# A nanobody interface with the regulator AnsR

The starting design is a 120-residue nanobody that meets its target with both loops and framework. The target is AnsR, a putative HTH-type transcriptional regulator from Brochothrix, or possibly one domain of it. Every structure and binding effect described here is computed, not measured.

Target sequence: MEILKSLRQTTKLRQVDIANALGIARTTYAMYETGQRTPDKDMLMKLASFFEVSVDYLIGYESTPIEMSHLAENDLLDWYRLLPEADPADLQKLKKIWDIIKED

Starting nanobody: QVQLVESGGGLVQAGGSLRLSCAASGSISGFDGMGWYRQAPGKQREVVATSWSDGSTGYADSVKGRFTISRDNDKNTVDLQMNNLKPEDTADYYCRAFSWAGLRLSPTYWGQGTQVTVSS

Predicted starting complex, target first:
Amino acid sequence: MEILKSLRQTTKLRQVDIANALGIARTTYAMYETGQRTPDKDMLMKLASFFEVSVDYLIGYESTPIEMSHLAENDLLDWYRLLPEADPADLQKLKKIWDIIKED
Amino acid sequence: QVQLVESGGGLVQAGGSLRLSCAASGSISGFDGMGWYRQAPGKQREVVATSWSDGSTGYADSVKGRFTISRDNDKNTVDLQMNNLKPEDTADYYCRAFSWAGLRLSPTYWGQGTQVTVSS
Repeated sequence: MEILKSLRQTTKLRQVDIANALGIARTTYAMYETGQRTPDKDMLMKLASFFEVSVDYLIGYESTPIEMSHLAENDLLDWYRLLPEADPADLQKLKKIWDIIKED
Repeated sequence: QVQLVESGGGLVQAGGSLRLSCAASGSISGFDGMGWYRQAPGKQREVVATSWSDGSTGYADSVKGRFTISRDNDKNTVDLQMNNLKPEDTADYYCRAFSWAGLRLSPTYWGQGTQVTVSS
């Protein structure tokens, strides 16, 4: 899975660091990166959780989900993608506003 | 949302032991795993130990044989027993919960940290 190499390079971790965190051999992790070994679903979940990404992103499915297509068509996708990195205090304010809007 | 609170840090002499505890404000059974990270001044944060929901554990090479991670689902805690401490173990220690790898936008929860100082 080429995506694992890109994620690791972004974090600047070594393969051994990731393998140690997962409780597997470095060579096993290296085979996941090259595609010589395919992670099973439990390992795929651990990898996704470790790198803070979805399983869909790891398998190349996550690009623009149908729900997010509405955001892209209405020029909201860039705004939406900023939210995970936003100040938690600002997010709490946004949630309060949202809850008010959705009340009948 | 789950809040994580670390405790057990402090000052200890080299060769000594400390036990760190991470208490969760809610159930930890919904996470894929939990772990301990550390960050020394001027260094990048590193993974120290992990405890995965399937019962497997992982350790950094620098702590293997000295540190032991354990989880208690009934108490909603994850502990790090640190033995034979060395000055290079001096860092801020953080608890992390690995949320499900679904469509969650914020898949990770972090504690505020507890400081460990190992004097020579």

Residues are numbered sequentially along each chain, without an antibody numbering scheme. The binder's CDR2 and neighbouring framework lie against target Asn20, Ala21 and Leu22, and CDR2 also reaches Lys46 on another helix. CDR1 meets Ser49 on that helix, while CDR3 covers Ala48 to Phe50 and the loop residue Glu52. All mutations are in the binder, and each variant is made from and compared with the working design, the best so far.

## CDR2, CDR3 and the flanks of the site

After p.Arg96Gly and p.Gly102His, both in CDR3, the binder is predicted to hold the target more loosely than the working design does. Arg96 forms a salt bridge with target Glu52 and hydrogen-bonds to the backbone of Ser49 and Phe50, which a glycine side chain cannot do. Gly102 only grazes target Ser54. The variant has no reliable pose, and the two effects cannot be separated.

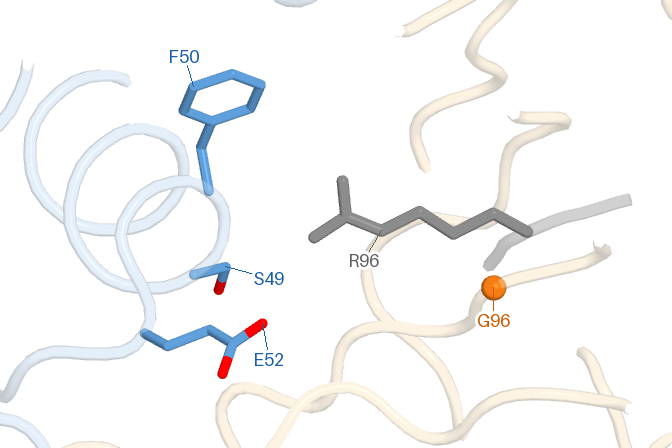
The p.Arg96Gly site by target Ser49, Phe50 and Glu52, with the old side chain gray, the new one orange and target residues blue. These views use one predicted model apiece and draw its polar contacts as dashes; the text counts only contacts that most of the models share.

With p.Tyr59His in CDR2 and p.Arg96Ile in CDR3, predicted affinity decreases. Tyr59 bonds to target Asn20 through its backbone, which histidine could in principle preserve, whereas isoleucine lacks arginine's charge and hydrogen-bond donors. No dependable pose emerges to confirm this reading.

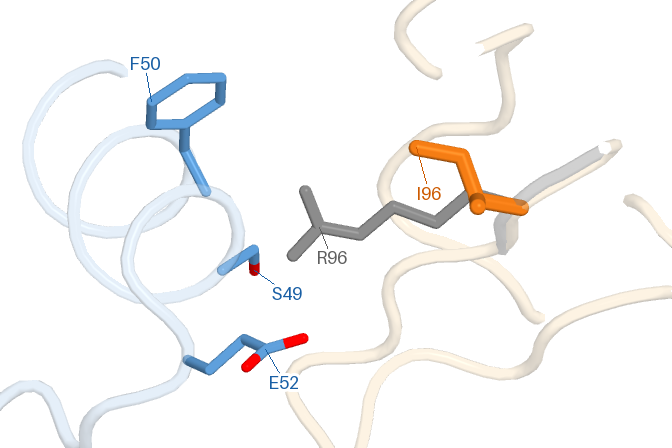
p.Arg96Ile, laid onto the earlier pose, with target Ser49, Phe50 and Glu52.

The effect of p.Thr57Ile in CDR2 with p.Ser99Thr in CDR3 is to reduce modelled binding. Thr57 scarcely reaches target Gly23, and the backbone of Ser99 bonds to target Ser49. The variant's placement is uncertain, and these contacts offer no clear explanation.

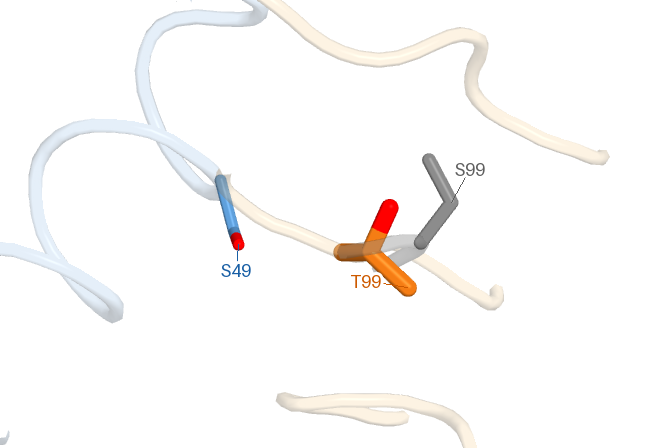
p.Ser99Thr, laid onto the earlier pose, beside target Ser49.

When p.Ser99Thr is instead paired with p.Tyr59Arg in CDR2, the binder is expected to hold on about as tightly as the working design. Arg59 keeps the backbone bond to target Asn20, while Thr99 merely brushes Ser49. Threonine can thus be tolerated here, which casts suspicion on Ile57 in the preceding variant. The starting sequence remains the working design.

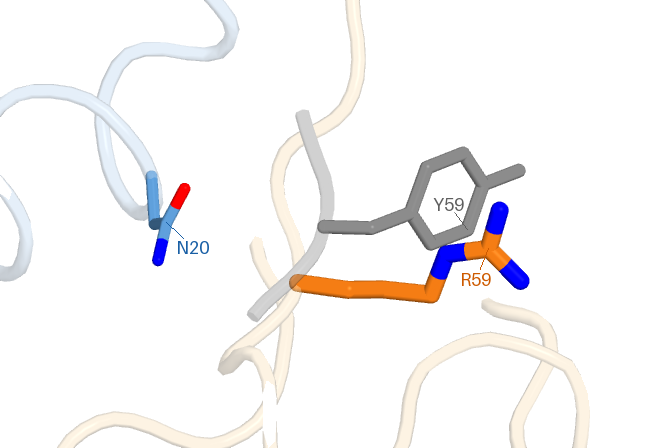
p.Tyr59Arg beside target Asn20.

Given p.Trp52Glu and p.Asp54Trp in CDR2, affinity will probably decrease. Trp52 bonds to the backbone of target Ala21 and packs against Leu22 and Lys46, while Asp54 pairs with the charge of Lys46. Exchanging the aromatic and acidic positions plausibly disrupts both roles, although no trustworthy pose is found.

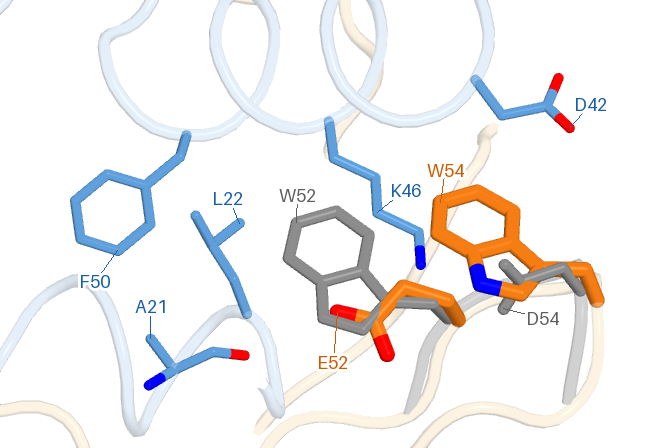
p.Trp52Glu and p.Asp54Trp, laid onto the earlier pose, near target Ala21, Leu22 and Lys46.

## The helix around target Ser49 and the adjoining loop

Together, p.Asp32Leu in CDR1 and p.Arg96Phe in CDR3 leave predicted binding much as it was. Position 32 trades a hydrogen bond with target Ser49 for packing on Met45 and Lys46, and Phe96 finds no stable contact. Binder Leu105 settles against target Glu52 and Val53, while binder Thr108 stops packing on Glu52. Gains may offset losses, so Arg96 is not indispensable in every context. Neither mutation is kept.

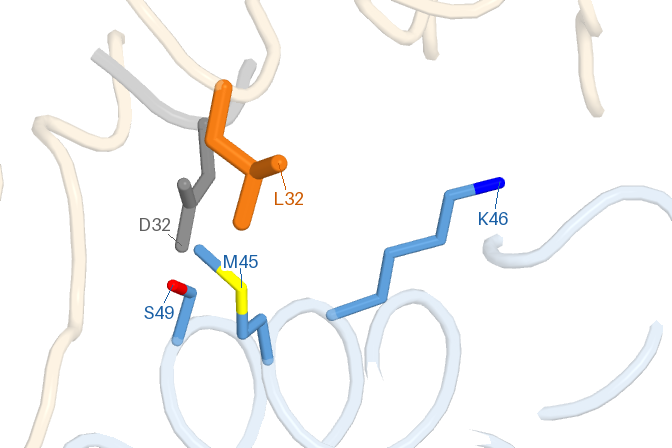
p.Asp32Leu with target Met45, Lys46 and Ser49.

After p.Ser56Thr in CDR2 and p.Ala101Asp in CDR3, the modelled hold on the target loosens. Ser56 bonds to target Lys46, and Ala101 rests on target Ala48. Pressing a carboxylate against that nonpolar spot could be costly, but the pose is unresolved and neither mutation is isolated.

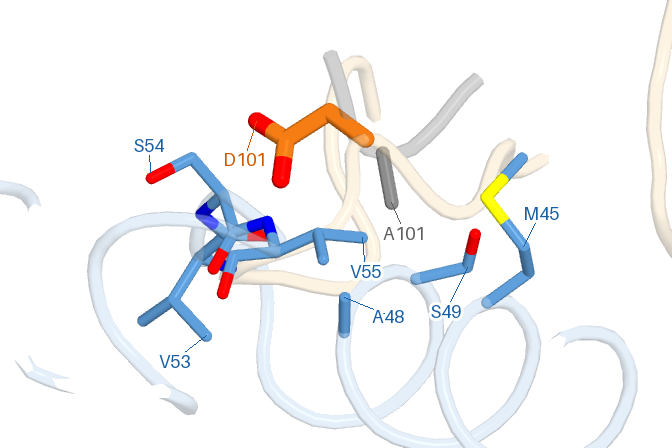
p.Ala101Asp, laid onto the earlier pose, near target Met45, Ala48 and Val55.

With p.Ser99Asp alone, affinity will probably stay put. The CDR3 backbone bond to target Ser49 fades to a glancing contact, as it does with threonine, suggesting that it contributes little. The mutation is not adopted.

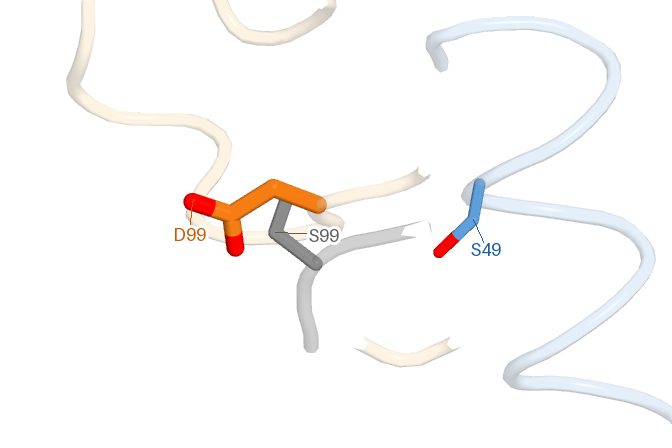
p.Ser99Asp beside target Ser49.

The CDR3 mutation p.Thr108Val reduces predicted binding. Thr108 both packs on target Glu52 and hydrogen-bonds to it. Valine has nearly the same shape but no hydroxyl, so the lost bond is the likely cause, though the variant cannot be placed with confidence.

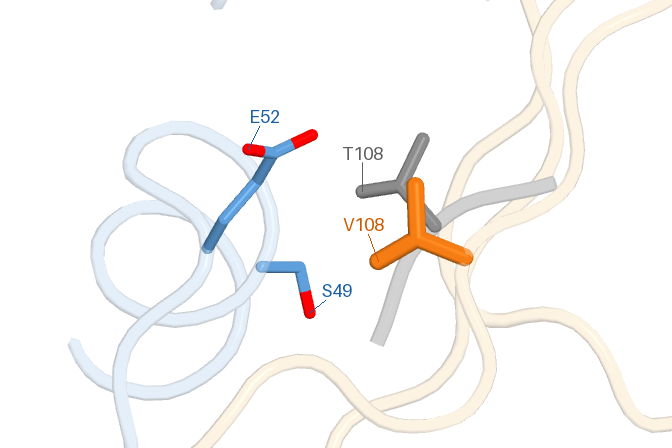
p.Thr108Val, laid onto the earlier pose, with target Ser49 and Glu52.

## CDR2 at target Lys46

After p.Asp54Trp alone, the binder is expected to grip more loosely than the working design. A bulky, neutral indole cannot replace the salt bridge to target Lys46, and again no reliable pose appears. This mutation could by itself account for the earlier result with p.Trp52Glu.

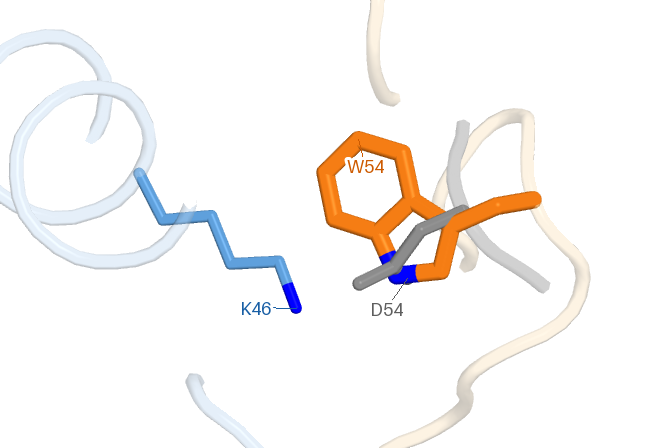
p.Asp54Trp, laid onto the earlier pose, beside target Lys46.

With p.Ser56Arg in CDR2 and p.Ala101Met in CDR3, computed affinity stays about level. A hydrogen bond to target Lys46 gives way to a nearby like charge, and Met101 loses alanine's packing on target Ala48. The contacts do not explain this tolerance. The working design is still the starting sequence.

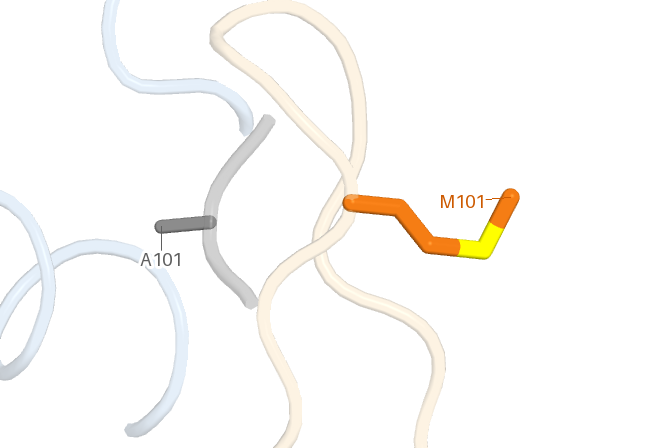
p.Ala101Met, with the old binder laid onto the new pose and no target residue close enough to draw.

## CDR3 and CDR1 around target Met45

The CDR3 pair p.Gly102Phe and p.Leu103Tyr boosts predicted binding. The original residues only skim target Ser54 and Asp56, respectively. Phe102 now packs on target Met45, while Tyr103 lightly touches Ser54 and Arg81. An aromatic ring suits methionine's nonpolar side chain, but the gain can be assigned only to the pair. Both enter the working design.

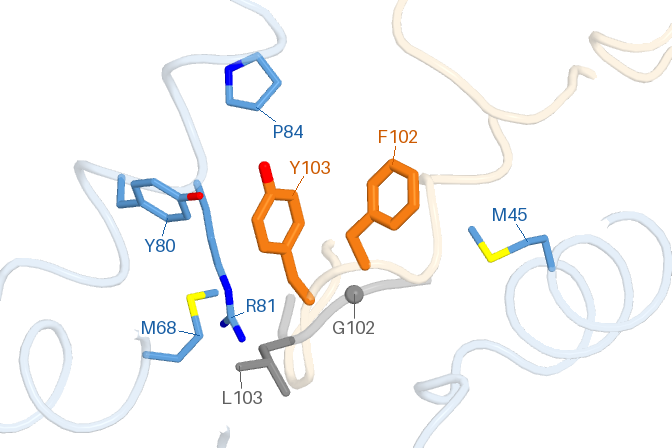
p.Gly102Phe and p.Leu103Tyr near target Met45, Tyr80 and Arg81, with the old binder laid onto the new pose.

After p.Trp100Phe and p.Thr108Ser, also in CDR3, the binder is predicted to hold on more tightly than the working design. Trp100 only brushes target Met45 and Ser49, whereas the smaller Phe100 packs on Met45. Ser108 keeps the hydroxyl and its bond to target Glu52, against which binder Ser106 now packs. A closer fit may explain the gain, and both mutations are carried forward.

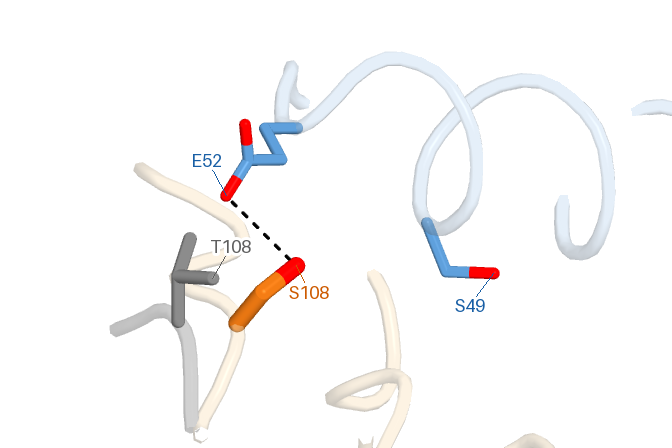
p.Thr108Ser with target Ser49 and Glu52, the old binder laid onto the new pose.

With p.Asp32Leu now introduced alone, affinity will probably increase. This CDR1 position gives up hydrogen bonds to target Ser49 and the Lys46 backbone and packs on Met45 and Lys46. Binder Ser99 also regains its backbone bond to Ser49. Nonpolar cover for the methionine and the lysine's hydrocarbon stem appears to be worth more than the polar bonds, and Leu32 is retained.

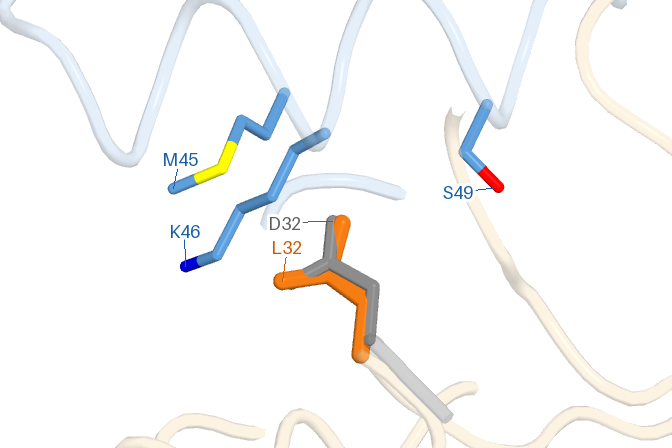
p.Asp32Leu with target Met45, Lys46 and Ser49.

## CDR3 and CDR2 from target Leu22 to Val53

In CDR3, p.Phe98Met with p.Ser106Gly reduces modelled binding. Met98 keeps phenylalanine's packing on target Ser49 but not on Phe50. Gly106 loses serine's bond to the target Val53 backbone and hardly reaches Glu52. Binder Thr50 also stops packing on target Ala21, and Ser99 loses its bond to Ser49, suggesting a wider loosening. The pair is discarded.

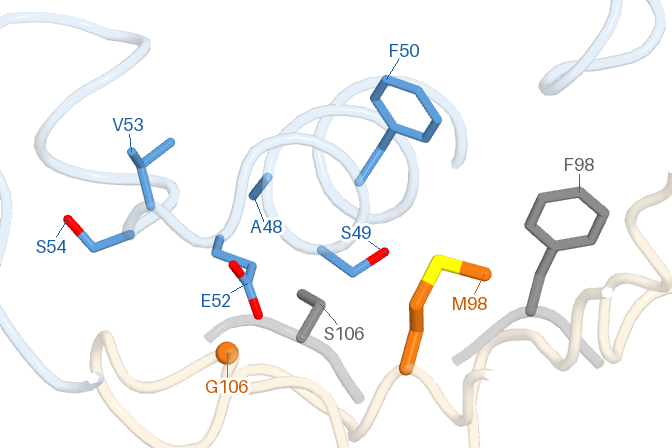
p.Phe98Met and p.Ser106Gly with target Ser49, Phe50, Glu52 and Val53.

After p.Ser56Leu in CDR2 and p.Ser108Ala in CDR3, the predicted grip is looser than that of the working design. Leu56 only grazes target Leu22, Gly23 and Lys46, and Ala108 packs on Glu52, each without serine's hydrogen bond. Also lost are binder Leu32's packing on Lys46, Tyr59's bond to Asn20 and Ser106's packing on Glu52. The result echoes p.Thr108Val, and neither mutation is kept.

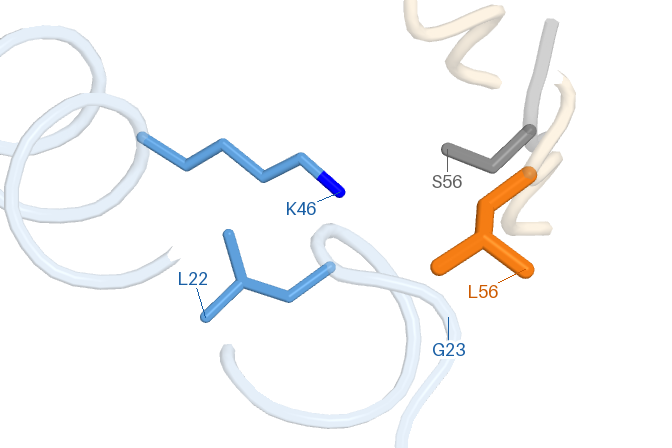
p.Ser56Leu with target Leu22, Gly23 and Lys46.

With p.Ser56Ile alone, affinity is expected to remain about the same. Ile56 exchanges the bond to target Lys46 for packing on Gly23, and the same Leu32 and Tyr59 contacts disappear. These losses are apparently tolerable, which points toward position 108 in the preceding variant. The working design keeps serine.

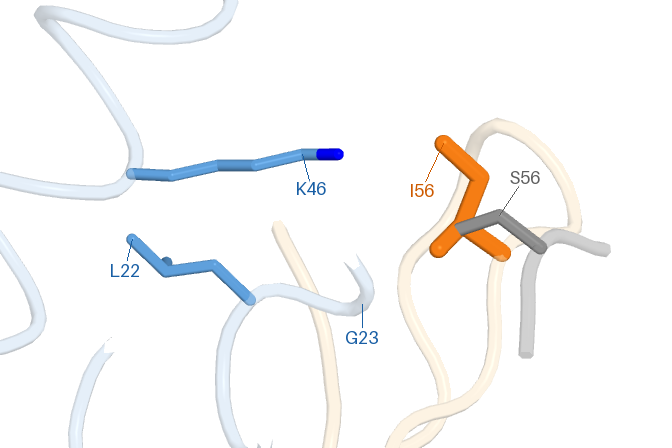
p.Ser56Ile with target Leu22, Gly23 and Lys46.

Combining p.Ser56Thr in CDR2 with p.Phe98Met in CDR3 boosts predicted binding. Thr56 lacks the bond to target Lys46, Met98 only skims Ser49 and Phe50, and binder Ser99 loses its backbone bond. Binder Arg96, however, recovers its salt bridge with target Glu52, which had lapsed in the working design. This may explain a gain that the mutated residues' own contacts do not. Both mutations are adopted, although each appears earlier in a less favorable pairing.

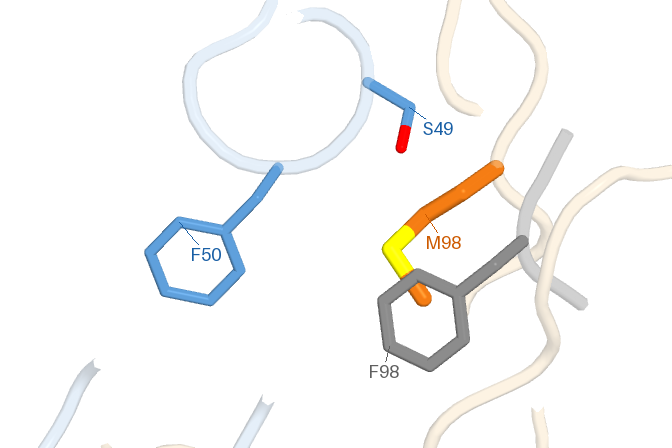
p.Phe98Met beside target Ser49 and Phe50.

## The complete interface

This last variant is the best overall, with a confidently modelled interface and far stronger predicted binding than the start. It carries p.Asp32Leu, p.Ser56Thr, p.Phe98Met, p.Trp100Phe, p.Gly102Phe, p.Leu103Tyr and p.Thr108Ser.

Final nanobody: QVQLVESGGGLVQAGGSLRLSCAASGSISGFLGMGWYRQAPGKQREVVATSWSDGTTGYADSVKGRFTISRDNDKNTVDLQMNNLKPEDTADYYCRAMSFAFYRLSPSYWGQGTQVTVSS

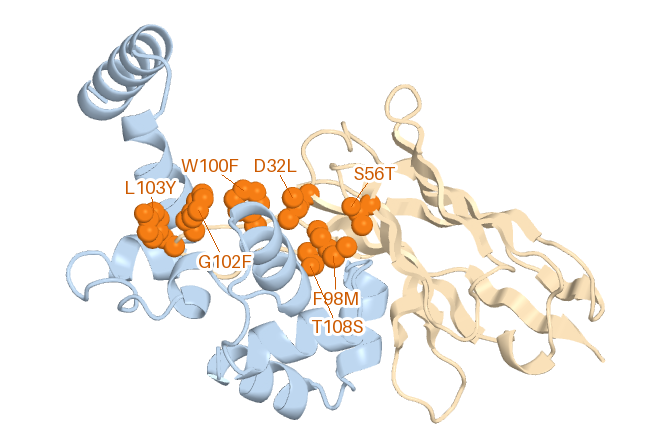
The final complex, with the target pale blue, the binder pale orange and side chains that differ from the start as orange spheres.

The predictions favor nonpolar packing on target Met45, supplied by binder Leu32 and Phe100. They also favor aromatic residues at binder positions 102 and 103, tested as a pair. In the final model Phe102 has shifted to target Val55, Tyr103 packs on Asp56, and the backbone of Ala101 and Phe102 hydrogen-bonds to this stretch.

The target's charges appear to want polar partners: an acid at binder position 54 for Lys46 and, for Glu52, a small hydroxyl side chain at 108, supported by Arg96 and Ser106. Binder Thr50 and Trp52 hold target Ala21, while Asp61, Lys64 and the backbone of Tyr59 hold Asn20, though none of these is tested alone. Binder positions 56 and 99 seem comparatively permissive.

The clearest changes to avoid are tryptophan at binder position 54 and removal of the hydroxyl at 108. Losing Arg96 or Ser106, or placing an acid at 101, also looks unfavorable, although that evidence comes only from paired mutations.